# Mutating a nanobody against a peptidase M15A domain protein

The target was a peptidase M15A C-terminal domain-containing protein.

Target sequence: MKKYKNFKSSEFDSPDLPGSGENMKDEFMELLQEARNIAGVPFRITSGFRTQAYHDDLSRRGYKTSKSRSAHQDGYAADIHCSDTKTRWIMINAFLLAGFNRIGIGTNFIHIDNAPNKTENRIWTY

Starting nanobody (both chains numbered sequentially, without an antibody scheme): QVQLVESGGGLVQVGGSLRLSCVVSGSISKLNNMGWYRQAPGKRREMVADILMGIYPVYAGSVKGRFTISRDNAKKTSYLQMNNVKPEDTGVYYCRLPSRGLYWGQGTQVTVSS

Co-folded model of the target and the binder:
Amino acid sequence: MKKYKNFKSSEFDSPDLPGSGENMKDEFMELLQEARNIAGVPFRITSGFRTQAYHDDLSRRGYKTSKSRSAHQDGYAADIHCSDTKTRWIMINAFLLAGFNRIGIGTNFIHIDNAPNKTENRIWTY
Amino acid sequence: QVQLVESGGGLVQVGGSLRLSCVVSGSISKLNNMGWYRQAPGKRREMVADILMGIYPVYAGSVKGRFTISRDNAKKTSYLQMNNVKPEDTGVYYCRLPSRGLYWGQGTQVTVSS
């Protein structure tokens, strides 16, 4: 993973594997940094890279592990904290302008990914 | 390797028109958010026009109604039609392609003279 102005690799670590945030793909991180530049607000990463073990643990704990969440295992996805309507609009606008075409909207987060093997131009809710 | 090459820049009179082109070469099949940005002297690079998700044209407020973005997917080419240009439209115009990474063209100069 390259160095980025507003992101350290440790912010993207799988909780079970310190240092694993280095597995984030630069094809994703370049767009994320562009989105951060457009948005002009801090991005708090609530999930980045996921090991298979951690992904399986989320499923066991009852979290939805859709195909969009599997992009986390390849380093093409992040979940960003977002719980208010103004910030949500700012972030979605920035993600779209940065070129993210896969966006999942949760109550207190937004998922984005650019996984090369998934259907593009999708916005969904959790 | 993906390359973006702008053309069509130059000198244009206030109120005149100019058409910019950007051709993508290399291993890329999707032109989703292929858009146009500009940088005036001493200013930050700013969005001029984009096609969100490959479908929805969006424009900076300062160019709405005067500029039109379009593309030819078969030719992997984006166009920016600039009509009724103003002095504040002077700058270097870049095409941008977010795909597997973020790609920029080299830029083409547009100069609006009175």

All structures and outcomes below were predicted by a structural model and, though plausible, have not been verified by experiment.

## 1. Pro98 to Tyr

The first mutation changed Pro98, in the binder's CDR3, to Tyr. The proline had rested against the target's Leu31, Ala98 and Gly99. The variant ranked lower than the starting design, which remained the parent. The model could not place it reliably on the target, perhaps because an aromatic ring needs more room than this spot offered.

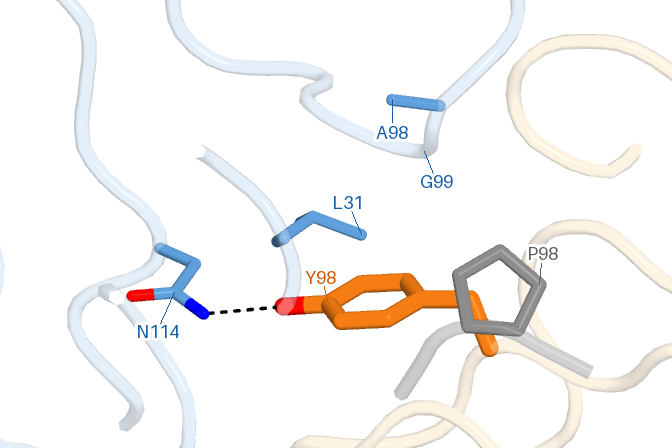
Pro98 to Tyr beside target Leu31, Ala98, Gly99 and Asn114, with the old side chain in gray, the new one in orange and target residues in blue. Here and below, any dashes link polar atoms that lie close in one sampled model; only those that persist from model to model count as bonds in the text.

## 2. Gly101 to Val

Binder Gly101, also in CDR3, only grazed the target's Glu27, Glu30 and Leu31. Changing it to Val brought a large predicted loss, and the mutation was dropped. No dependable binding geometry emerged. A branched side chain may have crowded the target helix, or the loop may have needed a backbone shape that glycine adopts most easily.

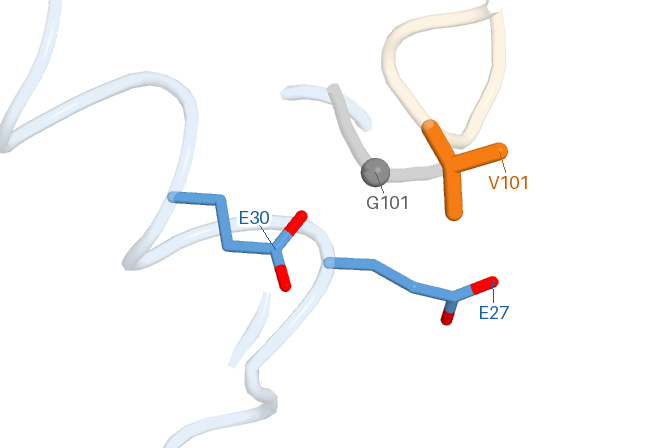
Gly101 to Val, with target Glu27 and Glu30.

## 3. Pro98 to Ile

Here binder Pro98, lying on target Leu31, Ala98 and Gly99, became Ile. The calculation strongly disfavored this variant and left its placement uncertain, so the parent stood. Like Tyr, Ile is bulkier than Pro, which suggested that space mattered more than added hydrophobic surface. Size alone did not explain why Ile fared worse than Tyr.

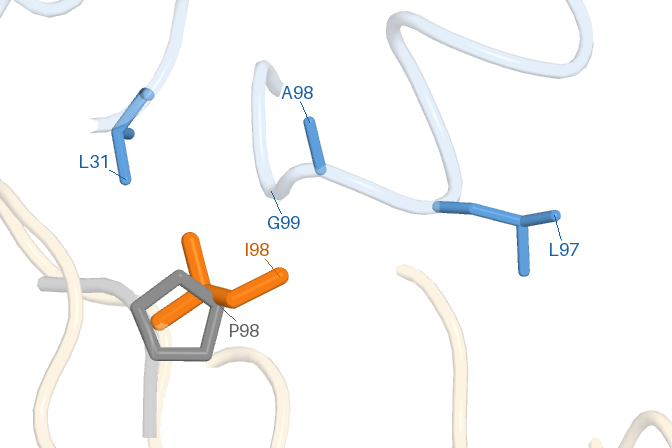
Pro98 to Ile, laid onto the parent's pose, with target Leu31, Leu97, Ala98 and Gly99.

## 4. Asn33 to Phe

In CDR1, binder Asn33 hydrogen-bonded to the backbone of target Leu96 and lay against target Gly99. With Phe in its place, the nanobody was expected to be a much weaker binder, and Asn was kept. The model found no convincing complex. Phe has no side-chain group to make that hydrogen bond, and its ring probably fitted poorly so close to the target's main chain.

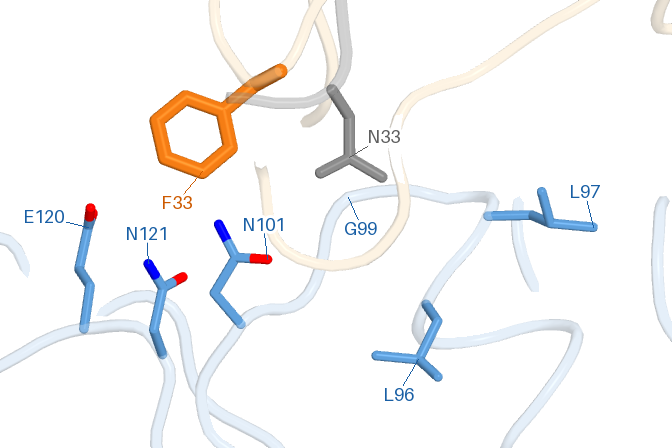
Asn33 to Phe, laid onto the parent's pose, with target Leu96, Leu97, Gly99, Asn101, Glu120 and Asn121.

## 5. Met53 to Gly

Binder Met53, in CDR2, was mutated to Gly. It had packed against target Leu96 and Asn121, and its backbone had hydrogen-bonded to Asn121. The variant ranked higher and became the new parent.

Gly53 gave up the packing but kept the hydrogen bond, so the useful part of this residue seemed to be its main chain. Glycine may have let the loop settle more comfortably, although the contacts alone did not account for the gain.

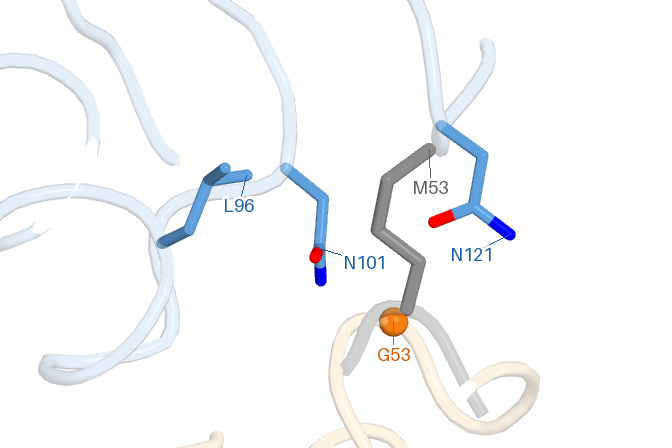
Met53 to Gly, with target Leu96, Asn101 and Asn121.

## 6. Asn33 to Ser

On the Gly53 parent, binder Asn33 was shortened to Ser, replacing the amide that reached the backbone of target Leu96 and touched target Gly99. This was predicted to be highly deleterious and was not retained. Ser33 made no lasting contact with the target, and binder Lys30 also stopped packing against target Glu120. Serine can form hydrogen bonds, but it was probably too short to form this one.

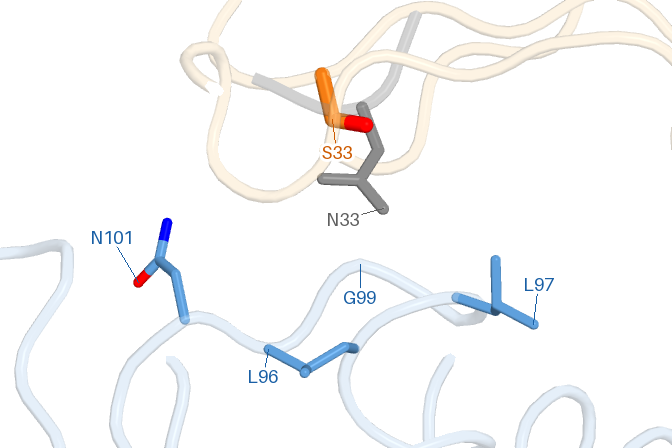
Asn33 to Ser, with target Leu96, Leu97, Gly99 and Asn101.

## 7. Leu52 to His

Binder Leu52, in CDR2, sat against Leu96 and Leu97 on a target helix. Its replacement by His ranked far below the parent and was discarded. The model no longer settled on a binding mode. A flat, polar imidazole was likely a poor partner for an aliphatic patch that leucine had matched in both shape and chemistry.

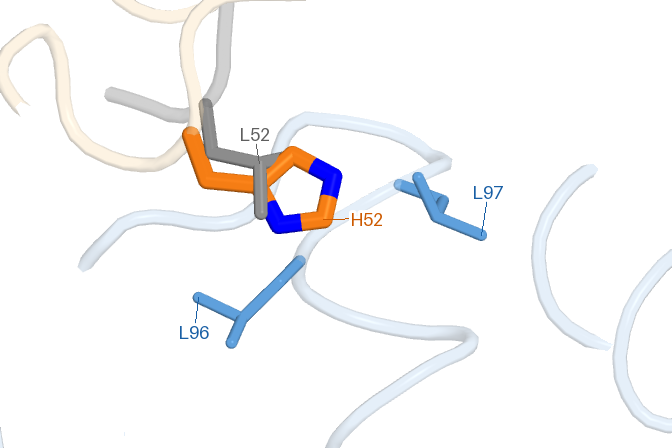
Leu52 to His, with target Leu96 and Leu97.

## 8. Leu102 to Gln

Next, Leu102 in the binder's CDR3 became Gln. The leucine had leaned on target Glu34, while its backbone hydrogen-bonded to target Glu30. The result was a predicted loss, leaving the parent unchanged.

Gln102 preserved the backbone bond but not the packing. Binder Arg96 gained a hydrogen bond to the backbone of target Ala98 but lost its salt bridge with Glu34. Binder Asn33 also stopped packing on target Gly99, as did binder Pro98 on target Leu31. The leucine may therefore have helped to hold its neighbors in position.

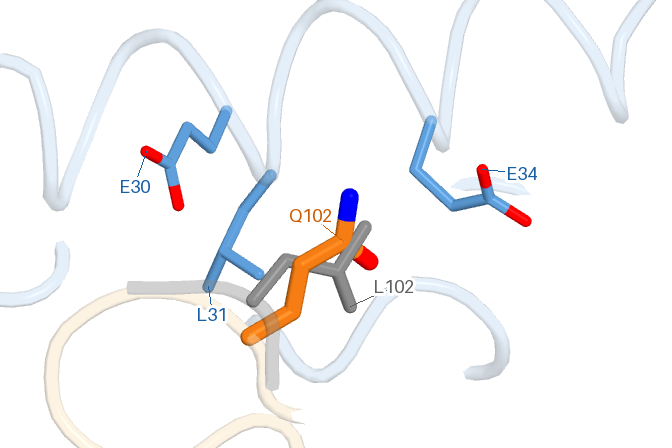
Leu102 to Gln, with target Glu30, Leu31 and Glu34.

## 9. Leu52 to Ile and Arg96 to His

This variant combined binder Leu52 to Ile with Arg96 to His. Leu52 had covered target Leu96 and Leu97, while Arg96, in CDR3, had formed a salt bridge with target Glu34 and a hydrogen bond to the backbone of Leu97. The pair was strongly disfavored, and neither mutation was carried forward.

The predicted complex was too uncertain to read. His is shorter than Arg and mostly uncharged, so it would struggle to keep the salt bridge, and Ile branches differently from Leu. Either change could have been responsible.

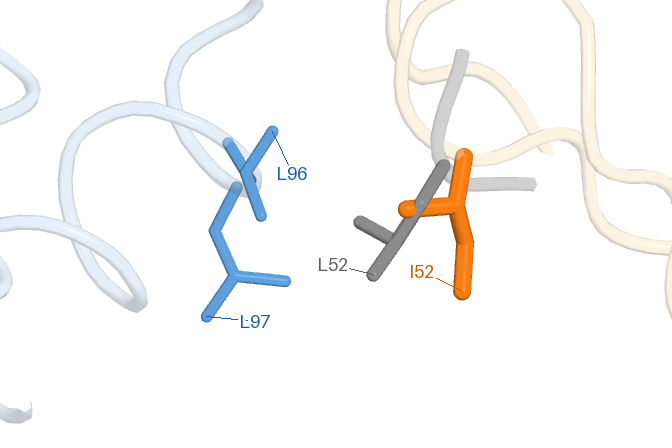
Leu52 to Ile, with target Leu96 and Leu97.

## 10. Gly53 to Arg and Leu102 to Trp

Binder Gly53, whose backbone bonded to target Asn121, became Arg. At the same time binder Leu102, which contacted target Glu30 and Glu34, became Trp. The calculation ranked the variant far lower, and the parent was retained. No trustworthy pose was found. Both mutations added considerable bulk, making crowding a plausible cause, but their effects could not be separated.

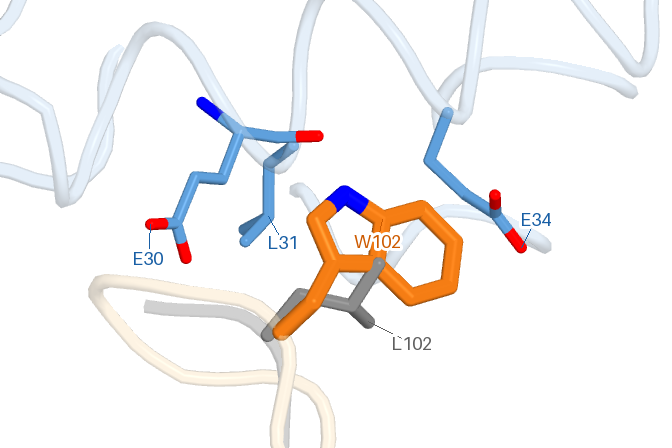
Leu102 to Trp, laid onto the parent's pose, with target Glu30, Leu31 and Glu34.

## 11. Arg100 to Lys and Leu102 to Met

Two conservative mutations were made in the binder's CDR3: Arg100 to Lys and Leu102 to Met. Arg100 had rested on target Pro116, and Leu102 had met target Glu30 and Glu34. This variant was expected to be a weaker binder and was set aside.

Lys100 packed against target Glu27 instead of Pro116. Met102 kept the leucine's contacts and also reached target Leu31. Losing the Pro116 contact may have been costly, but neither mutation was tested alone.

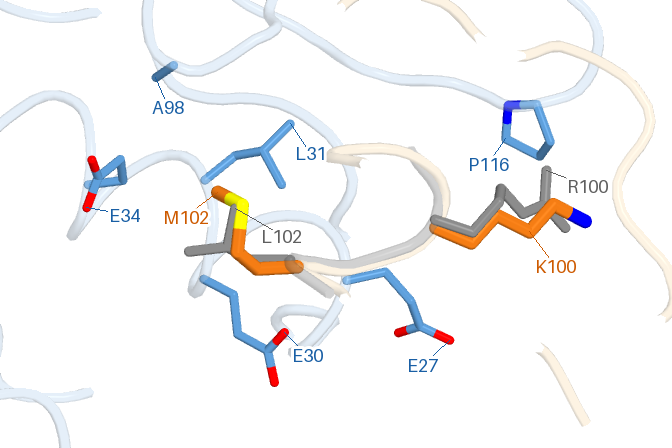
Arg100 to Lys and Leu102 to Met, with target Glu27, Glu30, Leu31, Glu34, Ala98 and Pro116.

## 12. Leu52 to Phe

Binder Leu52, the partner of target Leu96 and Leu97, was changed to Phe. A large predicted loss followed, so Leu stayed. The model could not position the variant with confidence. Since Phe is thoroughly nonpolar, this result and the one with His suggested that the patch wanted leucine's shape as well as its hydrophobicity.

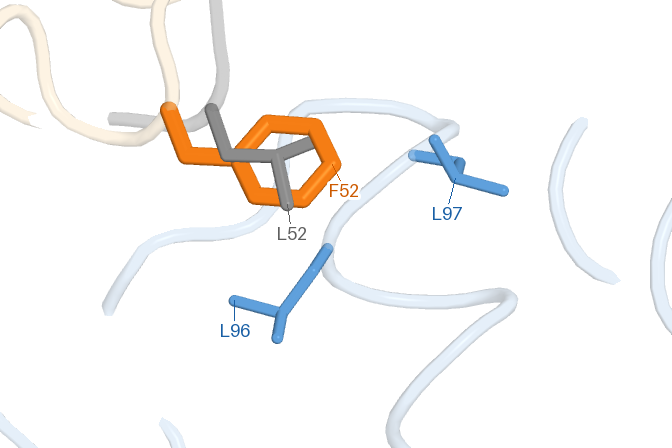
Leu52 to Phe, with target Leu96 and Leu97.

## 13. Pro98 to Ala

Binder Pro98, still packed against target Leu31, Ala98 and Gly99, was mutated to Ala. The change was predicted to be beneficial, and this variant took over as the parent.

The alanine only brushed those same residues, but contacts appeared nearby. The backbone of binder Ser99 hydrogen-bonded to target Asn114, and binder Leu102 packed against target Leu31. A smaller residue without proline's ring constraint probably let CDR3 seat itself better, consistent with the losses for Tyr and Ile.

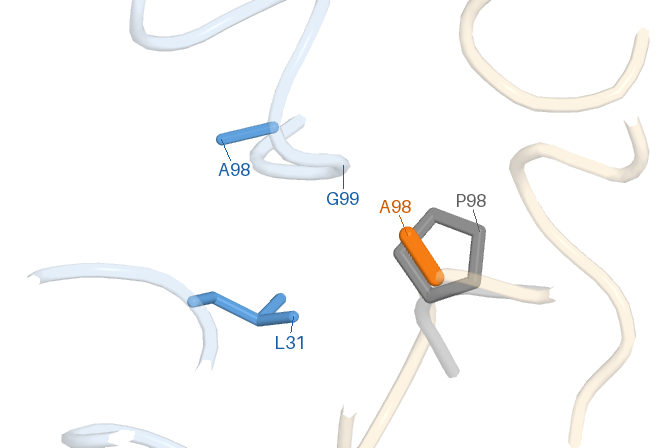
Pro98 to Ala, with target Leu31, Ala98 and Gly99.

## 14. Asn33 to Val and Arg96 to Val

Binder Asn33 and Arg96 were both replaced by Val. Asn33 had bonded to the backbone of target Leu96 and touched target Gly99, while Arg96 had engaged Glu34 and the backbone of Leu97. The variant ranked much lower and went no further.

Its binding mode was unresolved. Valine's side chain can supply neither hydrogen bonds nor charge, so the loss of these polar links was a likely cause, though each mutation's share was unknown.

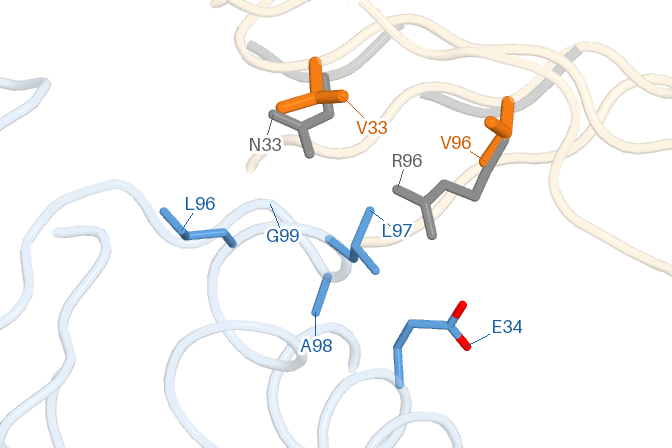
Asn33 to Val and Arg96 to Val, laid onto the parent's pose, with target Glu34, Leu96, Leu97, Ala98 and Gly99.

## 15. Asn33 to Ser

Binder Asn33 to Ser was tried again, now on the parent carrying Gly53 and Ala98, where the asparagine still contacted target Leu96 and Gly99. The calculation disfavored it, though less severely than before, and Asn remained. Ser33 barely reached target Gly99 and made no hydrogen bond to Leu96. In both backgrounds, then, the amide's reach appeared to matter.

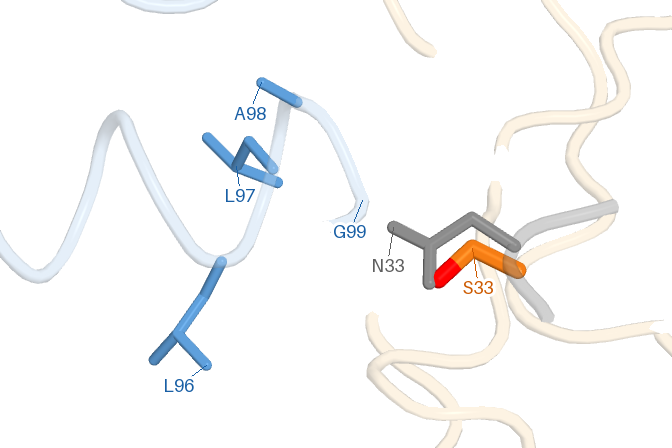
Asn33 to Ser, with target Leu96, Leu97, Ala98 and Gly99.

## 16. Lys30 to Arg and Ser99 to Gly

In the binder, Lys30 of CDR1 became Arg and Ser99 of CDR3 became Gly. Lys30 had packed against target Glu120 and formed a salt bridge with it, and Ser99 had bonded to target Asn114 through its backbone. Together the mutations gave a predicted gain, and both were kept.

Arg30 maintained the Glu120 contacts and added hydrogen bonds to the backbones of target Pro116 and Lys118. Binder Gly99 preserved the bond to Asn114. Elsewhere, binder Asn32 gained a hydrogen bond to Glu120 and binder Arg100 a salt bridge with target Glu27, while Leu102 lost its packing on target Leu31. Arginine's broad guanidinium group may have suited the target loop, and glycine may have relaxed CDR3, but neither could be credited alone.

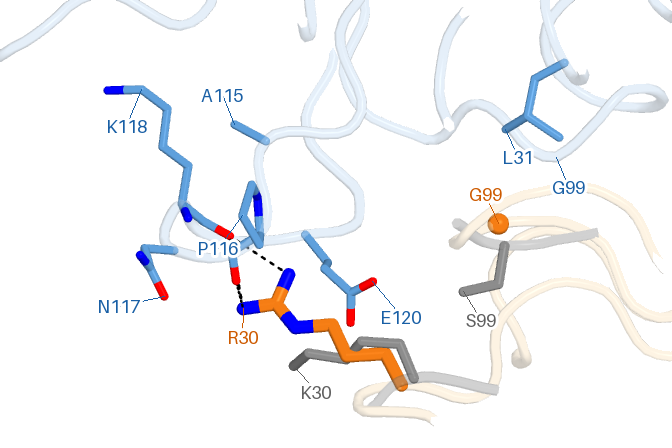
Lys30 to Arg and Ser99 to Gly, with target Leu31, Gly99, Ala115, Pro116, Asn117, Lys118 and Glu120.

## The final design and what the target favored

The best design carried Lys30 to Arg, Met53 to Gly, Pro98 to Ala and Ser99 to Gly. It ranked far above the starting nanobody, with a confidently predicted interface.

Final sequence: QVQLVESGGGLVQVGGSLRLSCVVSGSISRLNNMGWYRQAPGKRREMVADILGGIYPVYAGSVKGRFTISRDNAKKTSYLQMNNVKPEDTGVYYCRLAGRGLYWGQGTQVTVSS

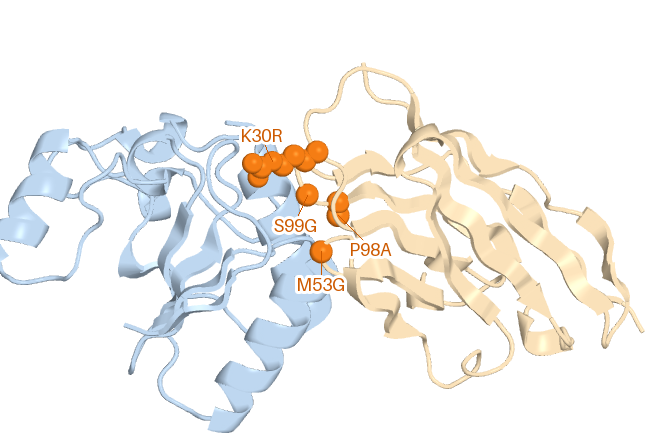
The final complex, with the target in pale blue, the binder in pale orange and the side chains that differ from the start as orange spheres.

The predictions favored positive charge opposite the target's glutamates: binder Arg30 at Glu120, Arg96 at Glu34 and Arg100 at Glu27, although these positions were only ever mutated alongside others. They also favored Asn at binder position 33, to reach the backbone of target Leu96, and Leu at 52 and 102, to pack against the target's Leu96–Leu97 patch and Glu34 respectively.

Elsewhere, the predictions favored small residues. Binder Gly53, Gly99, Gly101 and Leu102 used their backbones to bond to target Asn121, Asn114, Glu27 and Glu30, respectively, and Ala was the preferred residue tried at binder position 98. The changes to avoid, by these calculations, were added bulk at 98 or 101, aromatic rings at 33 or 52, a shorter side chain at 33, and a polar one such as Gln at 102.